The target is a bacterial antitoxin SocA-like Panacea domain-containing protein.

Target sequence: MTARPIQIAEYILSECKKRWPEQAVSTMKLQKLLYYAQAWSLVWDSTELFEEDFQAWANGPVLPELYQMHRGRYKVDDQWAAAHREASGFPPFIPSTEQGETLDSVIEFYGPRSAQWLSDLTHKEQPWIEARRDCGPLERSNEVITKDSMYEYYDSLA

Starting antibody Fv, with VH and VL each numbered sequentially: VH: QVQLVQSGAEVKKPGSSVKVSCKASGGSIRDYLYSWVRQAPGQGLEWMGGIILADDWTNYAQKFQGRVTITADESTSTAYMELSSLRSEDTAVYYCARDSGDDDDEDDPLIPGLAIWGQGTTVTVSS VL: QSALTQPASVSASPGQSITISCTGTSSDDDLIDDVSWYQQHPGKAPKLLIFDVSKRPSGVSHRFSGSKSGNTASLTISGLQAEDEADYYCSSPYGFEDWVFGTGTKVTVL

The predicted pose of the binder on its target:
């Protein structure tokens, strides 16, 4: 069963809090962690975590629907995510064993990095570059980063 | 109420660098977005870049990439903007600005964007 | 070139209403979804008038109102007064924490 981005966000924020209880997660960093969670779920688990697609914004991949939930906030935590999830009527995300292993690996590798580091990384990778091919560097773009583009690129790194 | 107080006017020669400071009175700068905006004489406002110290995040407008460095010092509650390789077209007033409020405080709600502005720092580049 | 275009100047007599447009490119319809407006008197820092298209910060006169339609945001100044003579800029976030400013509009009170 495919989850919603807010359900995965709650899980990631909760797991980040367990590992780094003194560090807040910025909304910019959350978006990048979700991006890599989806990318590696497509490659390692052969399935998407959620149906929604990222758009190729100037500062990296963004889920627009999640952006609208955190607009006006610099930082978020698992309580914020739980409140939005409950308001939308969705249950907590409970990962399968395989999903849990994938998410643990994503959080372990990307979680200690700054939002700046993660943003810079996405700018060097084909899924974002391809979606931006017709854009100037400052130009806004709502171009979709397709799941196929993500799978093709990150599978080539595996 | 937070005030942003910037360093004084500067006159610089072409090819040199300038570093403008922006001190936040009454609090830490760690958890806020600080932006730098400039305005050449008779021209419009131009966003240069910004910093969120707590997230080690910096971002620069493409036009200034490679010439601008934005930093902050939490111990002095001061943000800095350094522009290198100065040219006459860099003559401008340089502003710092930040968002206002706190989304965890219903009595002081977040106003996103450039809600609070410093007084501006005039930088003149002349030979 | 700015992605947000404004008329260079607008003028009207005291007591009249004016509207200043701020138009994004056709490929960037979302650019005007979070538009802010700033007023700048000569020699002074900009002052925030409107955020989130239509919201006024505390202390800003109800004579200033914002709206959007299609790919255009608008600032309306009703009951024009001499002190409204200033430059006006629209602005929008570009992704996270980045900003794009409009080309600016000089308002002249006749």
């Amino acid at each position: 069963m495919t989850a919603r981005p807010i359900q995965i966000a709650e899980y990631i924020l909760s797991e980040c809090k367990k590992r780094w209880p003194e560090q807040a997660v910025s909304t910019m960093k959350l978006q990048k962690l979700l991006y890599y969670a989806q990318a590696w779920s497509l490659v390692w688990d052969s399935t998407e975590l959620f149906e929604e697609d990222f758009q190729a914004w100037a500062n990296g991949p963004v889920l627009p629907e999640l952006y609208q939930m955190h607009r006006g906030r610099y930082k978020v935590d698992d309580q914020w995510a739980a409140a939005h999830r409950e308001a939308s009527g969705f249950p907590p995300f409970i990962p399968s064993t395989e999903q849990g292993e994938t998410l643990d690996s994503v959080i372990e590798f990307y979680g200690p990095r700054s939002a700046q580091w993660l943003s810079d990384l996405t700018h060097k990778e084909q899924p974002w570059i391809e979606a931006r091919r017709d854009c100037g560097p400052l130009e806004r773009s709502n171009e979709v980063i397709t799941k196929d583009s993500m799978y093709e690129y990150y599978d080539s790194l595996a | 109420q937070v005030q942003l107080v910037q360093s004084g006017a500067e006159v610089k020669k072409p090819g040199s660098s300038v570093k403008v400071s922006c001190k936040a009175s009454g609090g830490s700068i760690r958890d806020y977005l600080y932006s730098w905006v400039r305005q050449a004489p008779g021209q419009g406002l131009e966003w240069m870049g910004g910093i969120i110290l707590a997230d080690d995040w910096t971002n620069y407008a493409q036009k200034f990439q490679g010439r601008v460095t934005i930093t902050a010092d939490e111990s002095t509650s001061t943000a800095y903007m350094e522009l290198s390789s100065l040219r006459s077209e860099d003559t401008a007033v340089y502003y710092c600005a930040r968002d206002s409020g706190d989304d965890d405080d219903e009595d002081d709600p977040l106003i996103p964007g450039l809600a609070i502005w410093g007084q501006g720092t005039t930088v003149t580049v002349s030979s | 070139q700015s992605a947000l275009t404004q008329p260079a100047s607008v003028s009207a007599s005291p007591g009249q209403s004016i509207t200043i447009s701020c138009t994004g490119t056709s490929s960037d319809d979302d650019l005007i979804d979070d538009v802010s407006w700033y007023q700048q008197h000569p020699g002074k820092a900009p002052k925030l008038l409107i955020f989130d298209v239509s919201k006024r910060p505390s202390g800003v006169s109800h004579r200033f109102s914002g709206s959007k339609s299609g790919n255009t945001a608008s600032l309306t100044i009703s009951g024009l007064q001499a002190e409204d003579e200033a430059d006006y800029y629209c602005s929008s976030p570009y992704g996270f924490e980045d900003w794009v400013f409009g080309t600016g509009t000089k308002v002249t009170v006749l």

All structures and effects described here are computed predictions, untested by experiment.

VL Tyr94 rests against target Arg140, while VL Asp28 has no steady contact. Would skipping a variant with arginine in place of Tyr94 and tyrosine in place of Asp28 mean missing a better binder?

Result: No, predicted binding declines, and the starting sequence remains the working design. No reliable pose emerges, though losing the aromatic ring against Arg140 may contribute.

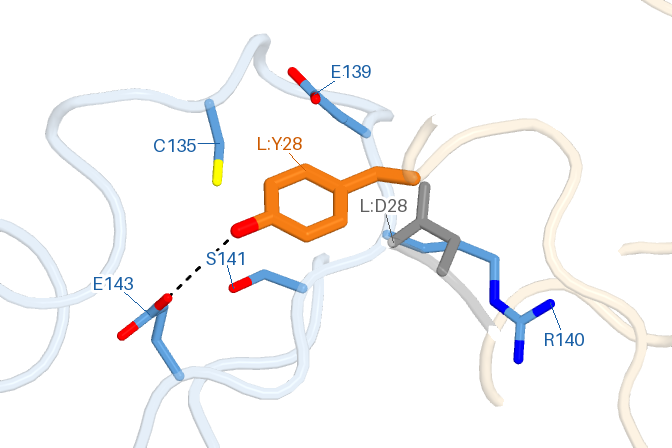
Tyrosine in place of VL Asp28 near target Glu139 and Arg140, with the old side chain gray, the new one orange and the target blue. Throughout, dashed lines are the polar contacts of just the one model drawn; the text goes by what most predictions agree on, which may be fewer bonds.

VH Asp55 hydrogen-bonds to target Ser26 and touches Ala115, VH Trp57 lies against target Met28, Asn59 and Gln116, and VH Pro112 grazes target Gln116's distant neighbor in the site, Gly72. Are glutamine in place of Asp55, lysine in place of Trp57 and asparagine in place of Pro112 tolerated?

Result: No, predicted affinity falls, and the substitutions are discarded. The new pose is uncertain, but lysine probably cannot replace tryptophan's broad packing surface.

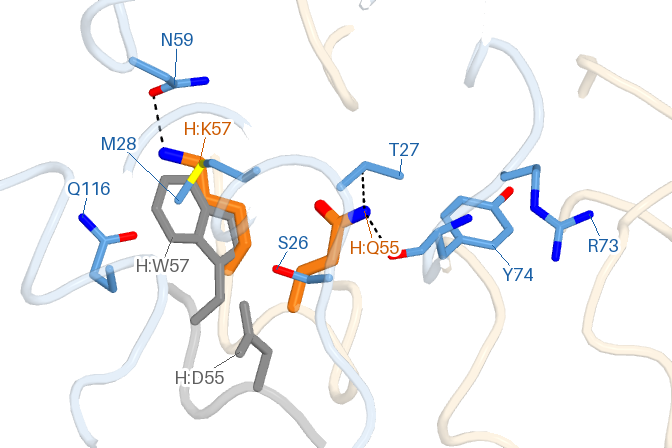
Glutamine and lysine in place of VH Asp55 and Trp57, with target Ser26, Met28 and Gln116.

Neither VH Asp103 nor VL Asp30 steadily touches the target. How do serine in place of Asp103 and histidine in place of Asp30 affect affinity?

Result: No discernible effect is predicted, so the working design stays. The histidine meets target Gln68 and hydrogen-bonds through its backbone to target Arg71, while the serine stays free. Added contacts need not improve a design.

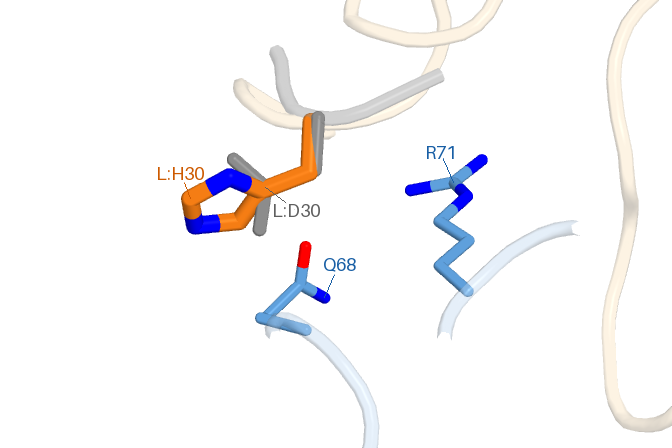
Histidine in place of VL Asp30, with target Gln68 and Arg71.

VL Phe96 nestles among target Thr27, Met28, Gln31, Val62, Tyr67 and His70, whereas VL Asp28 and Leu31 lack steady partners. Do leucine in place of Phe96, tyrosine in place of Asp28 and glutamate in place of Leu31 help or harm?

Result: They harm predicted binding and are dropped. With no dependable pose, one guess is that leucine covers less surface than the ring and offers no polar bonds in return.

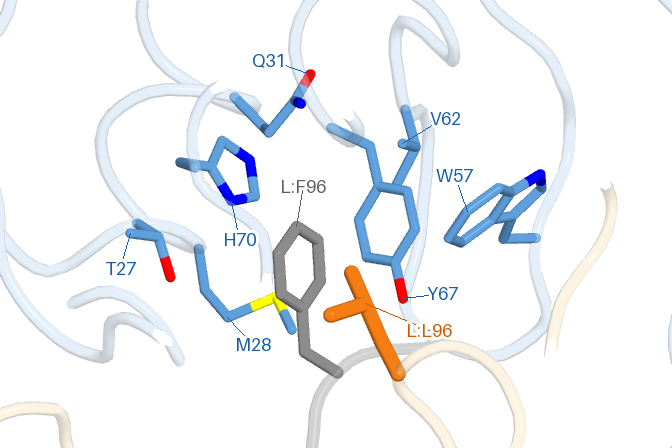
Leucine in place of VL Phe96, with target Met28, Val62 and His70.

VH Asp55 contacts target Ser26 and Ala115, while VH Ala54 and VL Asp30 make no lasting contact. Do valine in place of Ala54, tyrosine in place of Asp55 and glutamine in place of Asp30 raise binding?

Result: They don't; they lower predicted binding and are not kept. The variant cannot be placed reliably, but a bulky ring may suit the polar site at Ser26 poorly.

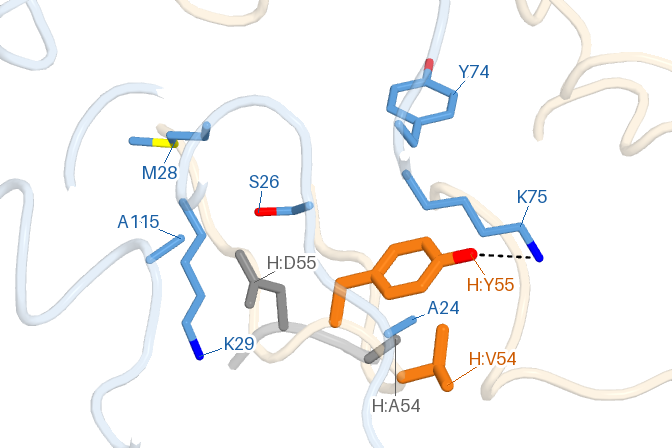
Valine and tyrosine in place of VH Ala54 and Asp55, with target Ser26 and Ala115.

VL Tyr94 leans on target Arg140, and VL Leu31 has no steady partner. Do isoleucine in place of Tyr94 and glutamine in place of Leu31 give the target a stronger partner?

Result: No, a weaker one is predicted, and the working design stands. The pose is unresolved, though another setback involving Tyr94 suggests that its ring is useful.

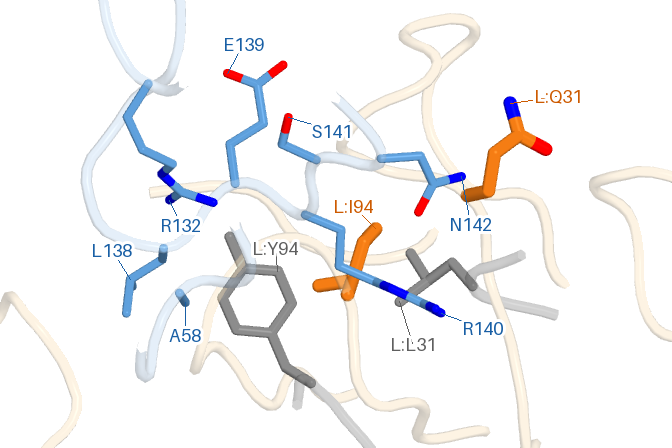
Isoleucine and glutamine in place of VL Tyr94 and Leu31, with target Leu138 and Arg140.

VH Leu110 brushes target Arg73, and VL Asp28 remains unengaged. Would passing over proline in place of each mean missing a better binder?

Result: No, drop them; modelled binding declines, with no clear pose. The sparse original contacts do not explain this, although proline could distort either loop.

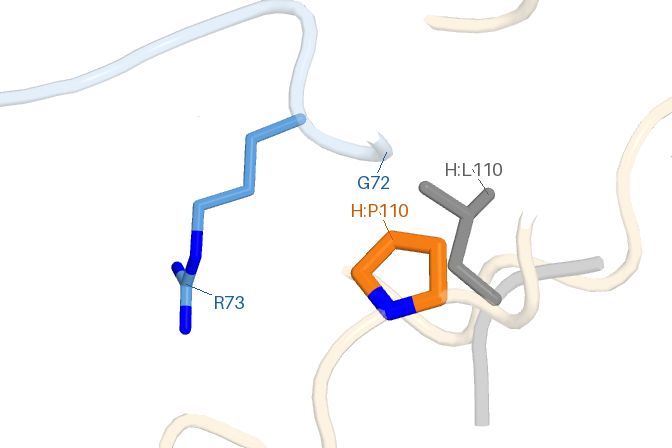
Proline in place of VH Leu110, with target Gly72 and Arg73.

VH Asp55 meets target Ser26 and Ala115, and VL Pro93 just reaches target Tyr67. Are glutamate in place of Asp55 and threonine in place of Pro93 tolerated?

Result: Yes, predicted affinity even improves, and both enter the working design. In a shifted pose, Glu55 keeps the old contacts and adds hydrogen bonds involving backbone atoms with target Ser114, Ala115 and Gln116. Thr93 skims target Gly72, and the VH Leu110 backbone bonds to target Arg73. Glutamate's extra reach may help, but this step does not separate the substitutions.

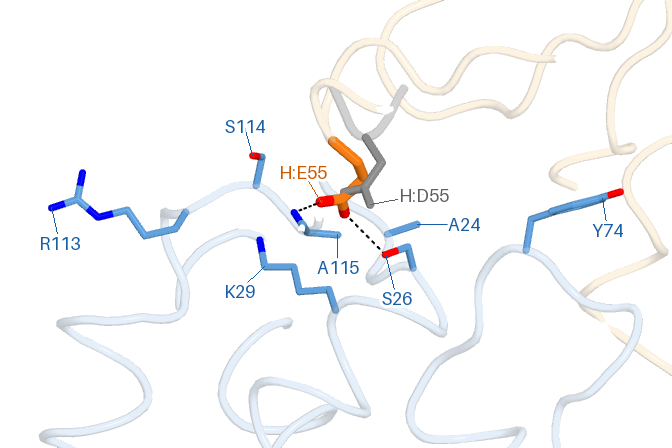
Glutamate in place of VH Asp55, with target Ser26, Ser114 and Ala115.

VH Glu55 now holds that network, VH Asp31 grazes target Glu22 and Lys75, and VL Phe96 contacts target Thr27, Met28 and His70. What is the effect of aspartate in place of Glu55, serine in place of Asp31 and leucine in place of Phe96?

Result: Predicted affinity decreases, and none is kept. No trustworthy pose shows why, but shortening two engaged side chains is a plausible cause.

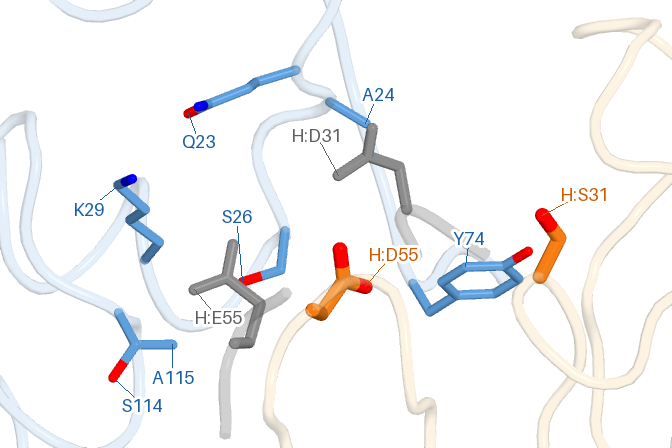
Aspartate and serine in place of VH Glu55 and Asp31, with target Ser26, Tyr74 and Ala115.

VH Asp108 forms a salt bridge with target Arg73. VL Asp34 touches target Arg71 and bonds to the Gly72 backbone, while VL Tyr94 packs and hydrogen-bonds with target Arg140. Do tyrosine in place of each aspartate and leucine in place of Tyr94 help or harm?

Result: They greatly harm predicted binding and are rejected. The pose is uncertain, and disturbing contacts with three arginines at once leaves no single culprit.

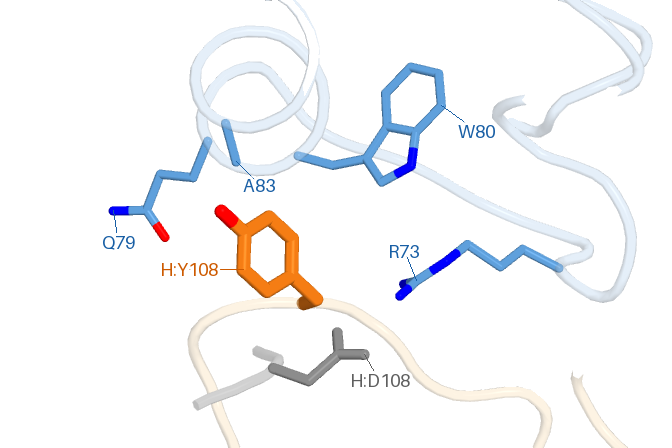
Tyrosine in place of VH Asp108, with target Arg73 and Trp80.

VH Leu33 sits against target Tyr74, and VL Asp33 lightly touches target Gln68. Do tyrosine in place of Leu33 and glutamate in place of Asp33 raise binding?

Result: They do in the prediction, and both carry forward. Tyr33 still meets Tyr74, while Glu33 brushes Gln68 and target Arg71. Elsewhere, VH Trp57 gains target Ala115, VL Phe96 regains target Gln31, and VL Asp28 forms a salt bridge with target Arg140. Aromatic pairing or these wider adjustments could explain the gain.

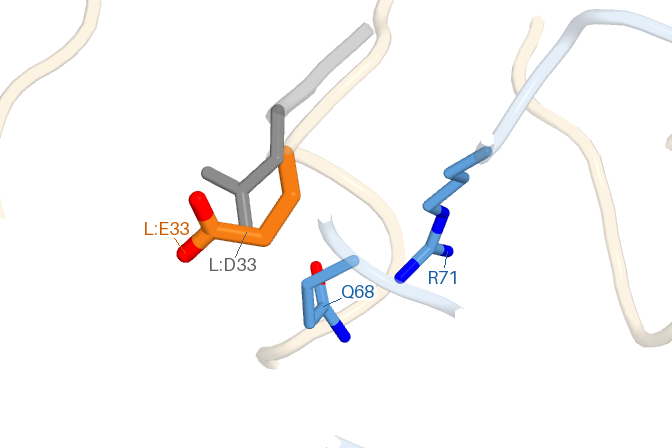
Glutamate in place of VL Asp33, with target Gln68 and Arg71.

VH Leu110 now rests on target Tyr74 and Lys75. VL Asp30 holds target Arg71 by a salt bridge and a backbone hydrogen bond, and VL Phe96 contacts target Thr27, Met28, Gln31, Val62 and His70. Do aspartate in place of Leu110, glycine in place of Asp30 and glutamate in place of Phe96 make a stronger partner?

Result: Yes, a stronger one is predicted, and it becomes the working design. Glu96 lies against target Trp57 and Ala58, hydrogen-bonding to the target's Ala58 and Asn59 backbones and Asn59 side chain. Gly30 keeps the backbone bond, Asp110 only grazes target Arg73 and Lys75, and VL Thr93 gains a bond to Arg71, while some bonds to Tyr74 disappear. Glutamate's polar contacts at a neighboring site may outweigh the lost ring packing.

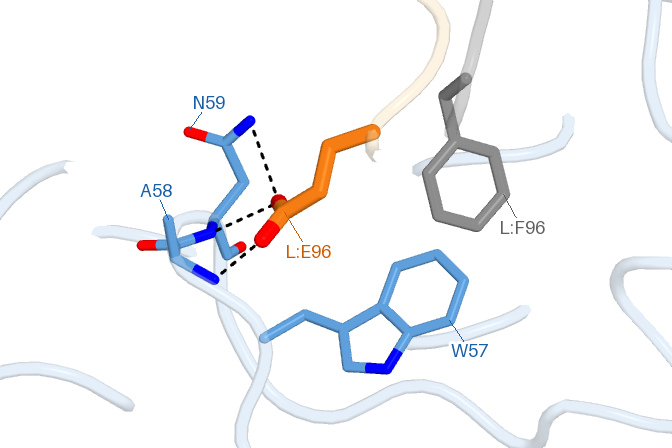
Glutamate in place of VL Phe96, with target Trp57, Ala58 and Asn59.

VL Glu96 engages target Trp57 through Asn59, while VH Asp108 now lacks a steady contact. Would skipping phenylalanine in place of Glu96 and tyrosine in place of Asp108 mean missing a better binder?

Result: No, leave them out; predicted binding declines. Phe96 returns to its former patch, Tyr108 scarcely reaches target Asp77, and VL Thr93 loses its bond to target Arg71. This reversal supports the inference that Glu96's hydrogen bonds matter.

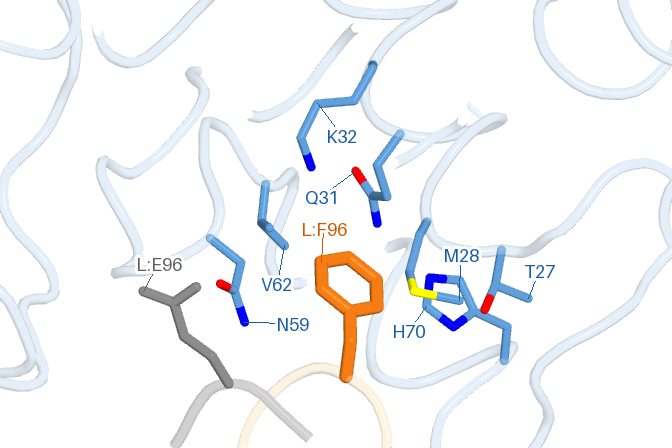
Phenylalanine in place of VL Glu96, with target Met28, Val62 and His70.

VH Ser100, Glu106 and Asp108 have no steady target contacts. Are aspartate in place of both Ser100 and Glu106, and tyrosine in place of Asp108, tolerated?

Result: Yes, computed affinity even improves, and all are kept. Tyr108 settles against target Arg73, Trp80 and Ala83, Asp106 brushes target Gln79, and Asp100 stays free. VH Asn59, Asp99 and Pro109 gain hydrogen bonds to target Asn59, Tyr74 and Arg73, respectively, though some packing elsewhere is lost. The ring may suit this partly nonpolar surface, but Tyr108 also appeared in two losing variants, so any benefit probably depends on its surroundings.

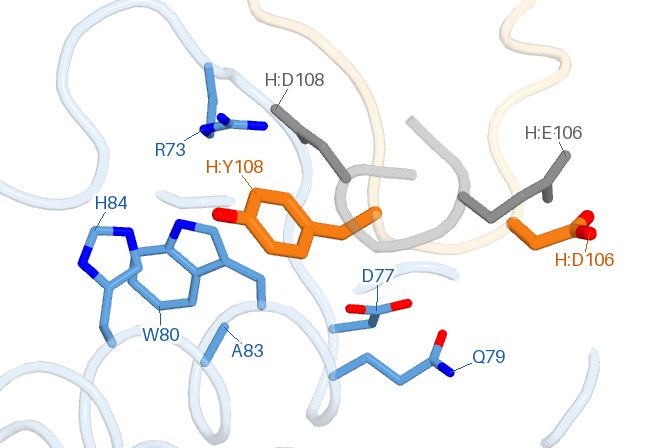
Tyrosine and aspartate in place of VH Asp108 and Glu106, with target Arg73, Gln79 and Trp80.

VH Tyr32 skims target Tyr74, and VH Glu55 bonds with target Ser26 and Ser114 through Gln116. How do phenylalanine in place of Tyr32 and aspartate in place of Glu55 affect affinity?

Result: Predicted affinity decreases sharply, and both are discarded. Asp55 keeps only target Ser26 and Ala115, and Phe32 has no steady contact. VH Asp99, Tyr108 and Ile111 also lose contacts. The shorter acid probably cannot sustain the network, although losing Tyr32's hydroxyl may contribute.

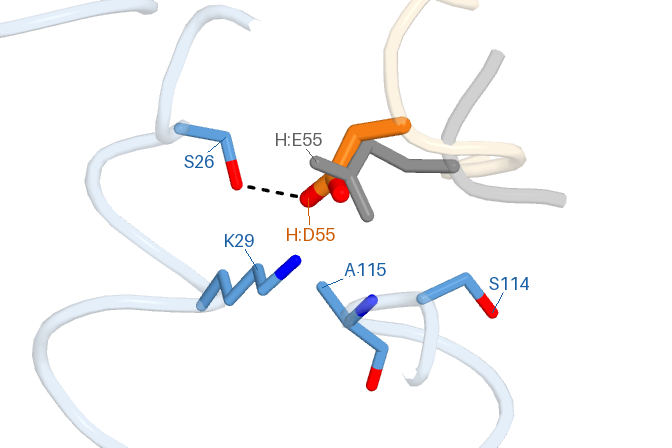
Aspartate in place of VH Glu55, with target Ser26, Ser114 and Ala115.

The best design comes from the fourteenth step, with a confidently modelled interface and far better predicted binding than the start. It carries VH Tyr33, Glu55, Asp100, Asp106, Tyr108 and Asp110, with VL Gly30, Glu33, Thr93 and Glu96.

Final sequence: VH: QVQLVQSGAEVKKPGSSVKVSCKASGGSIRDYYYSWVRQAPGQGLEWMGGIILAEDWTNYAQKFQGRVTITADESTSTAYMELSSLRSEDTAVYYCARDDGDDDDDDYPDIPGLAIWGQGTTVTVSS VL: QSALTQPASVSASPGQSITISCTGTSSDDGLIEDVSWYQQHPGKAPKLLIFDVSKRPSGVSHRFSGSKSGNTASLTISGLQAEDEADYYCSSTYGEEDWVFGTGTKVTVL

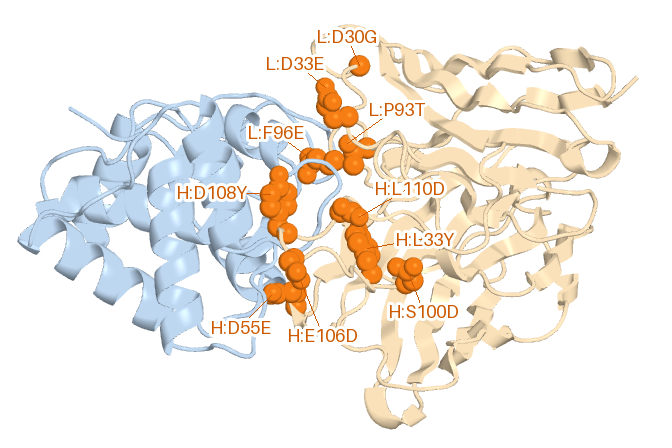
The final complex, with the target pale blue, the binder pale orange and the changed side chains as orange spheres.

Against this target, the predictions favor glutamates that reach loop backbones: VH Glu55 at target Ser26 and Ser114 through Gln116, and VL Glu96 at target Ala58 and Asn59. They also favor aromatic packing, with VH Trp57 on target Met28 and Gln116, VH Tyr33 on target Tyr74 and, in a suitable loop, VH Tyr108 on target Arg73 and Trp80. The target's Arg71 and Arg140 take acidic or polar partners, namely VL Asp34 and Thr93 for the former and VL Asp29 for the latter.

The predictions argue against shortening VH Glu55, replacing VH Trp57 or VL Tyr94, using leucine at VL position 96, or putting prolines at VH position 110 and VL position 28. Because every step combined substitutions, each of these preferences remains an inference.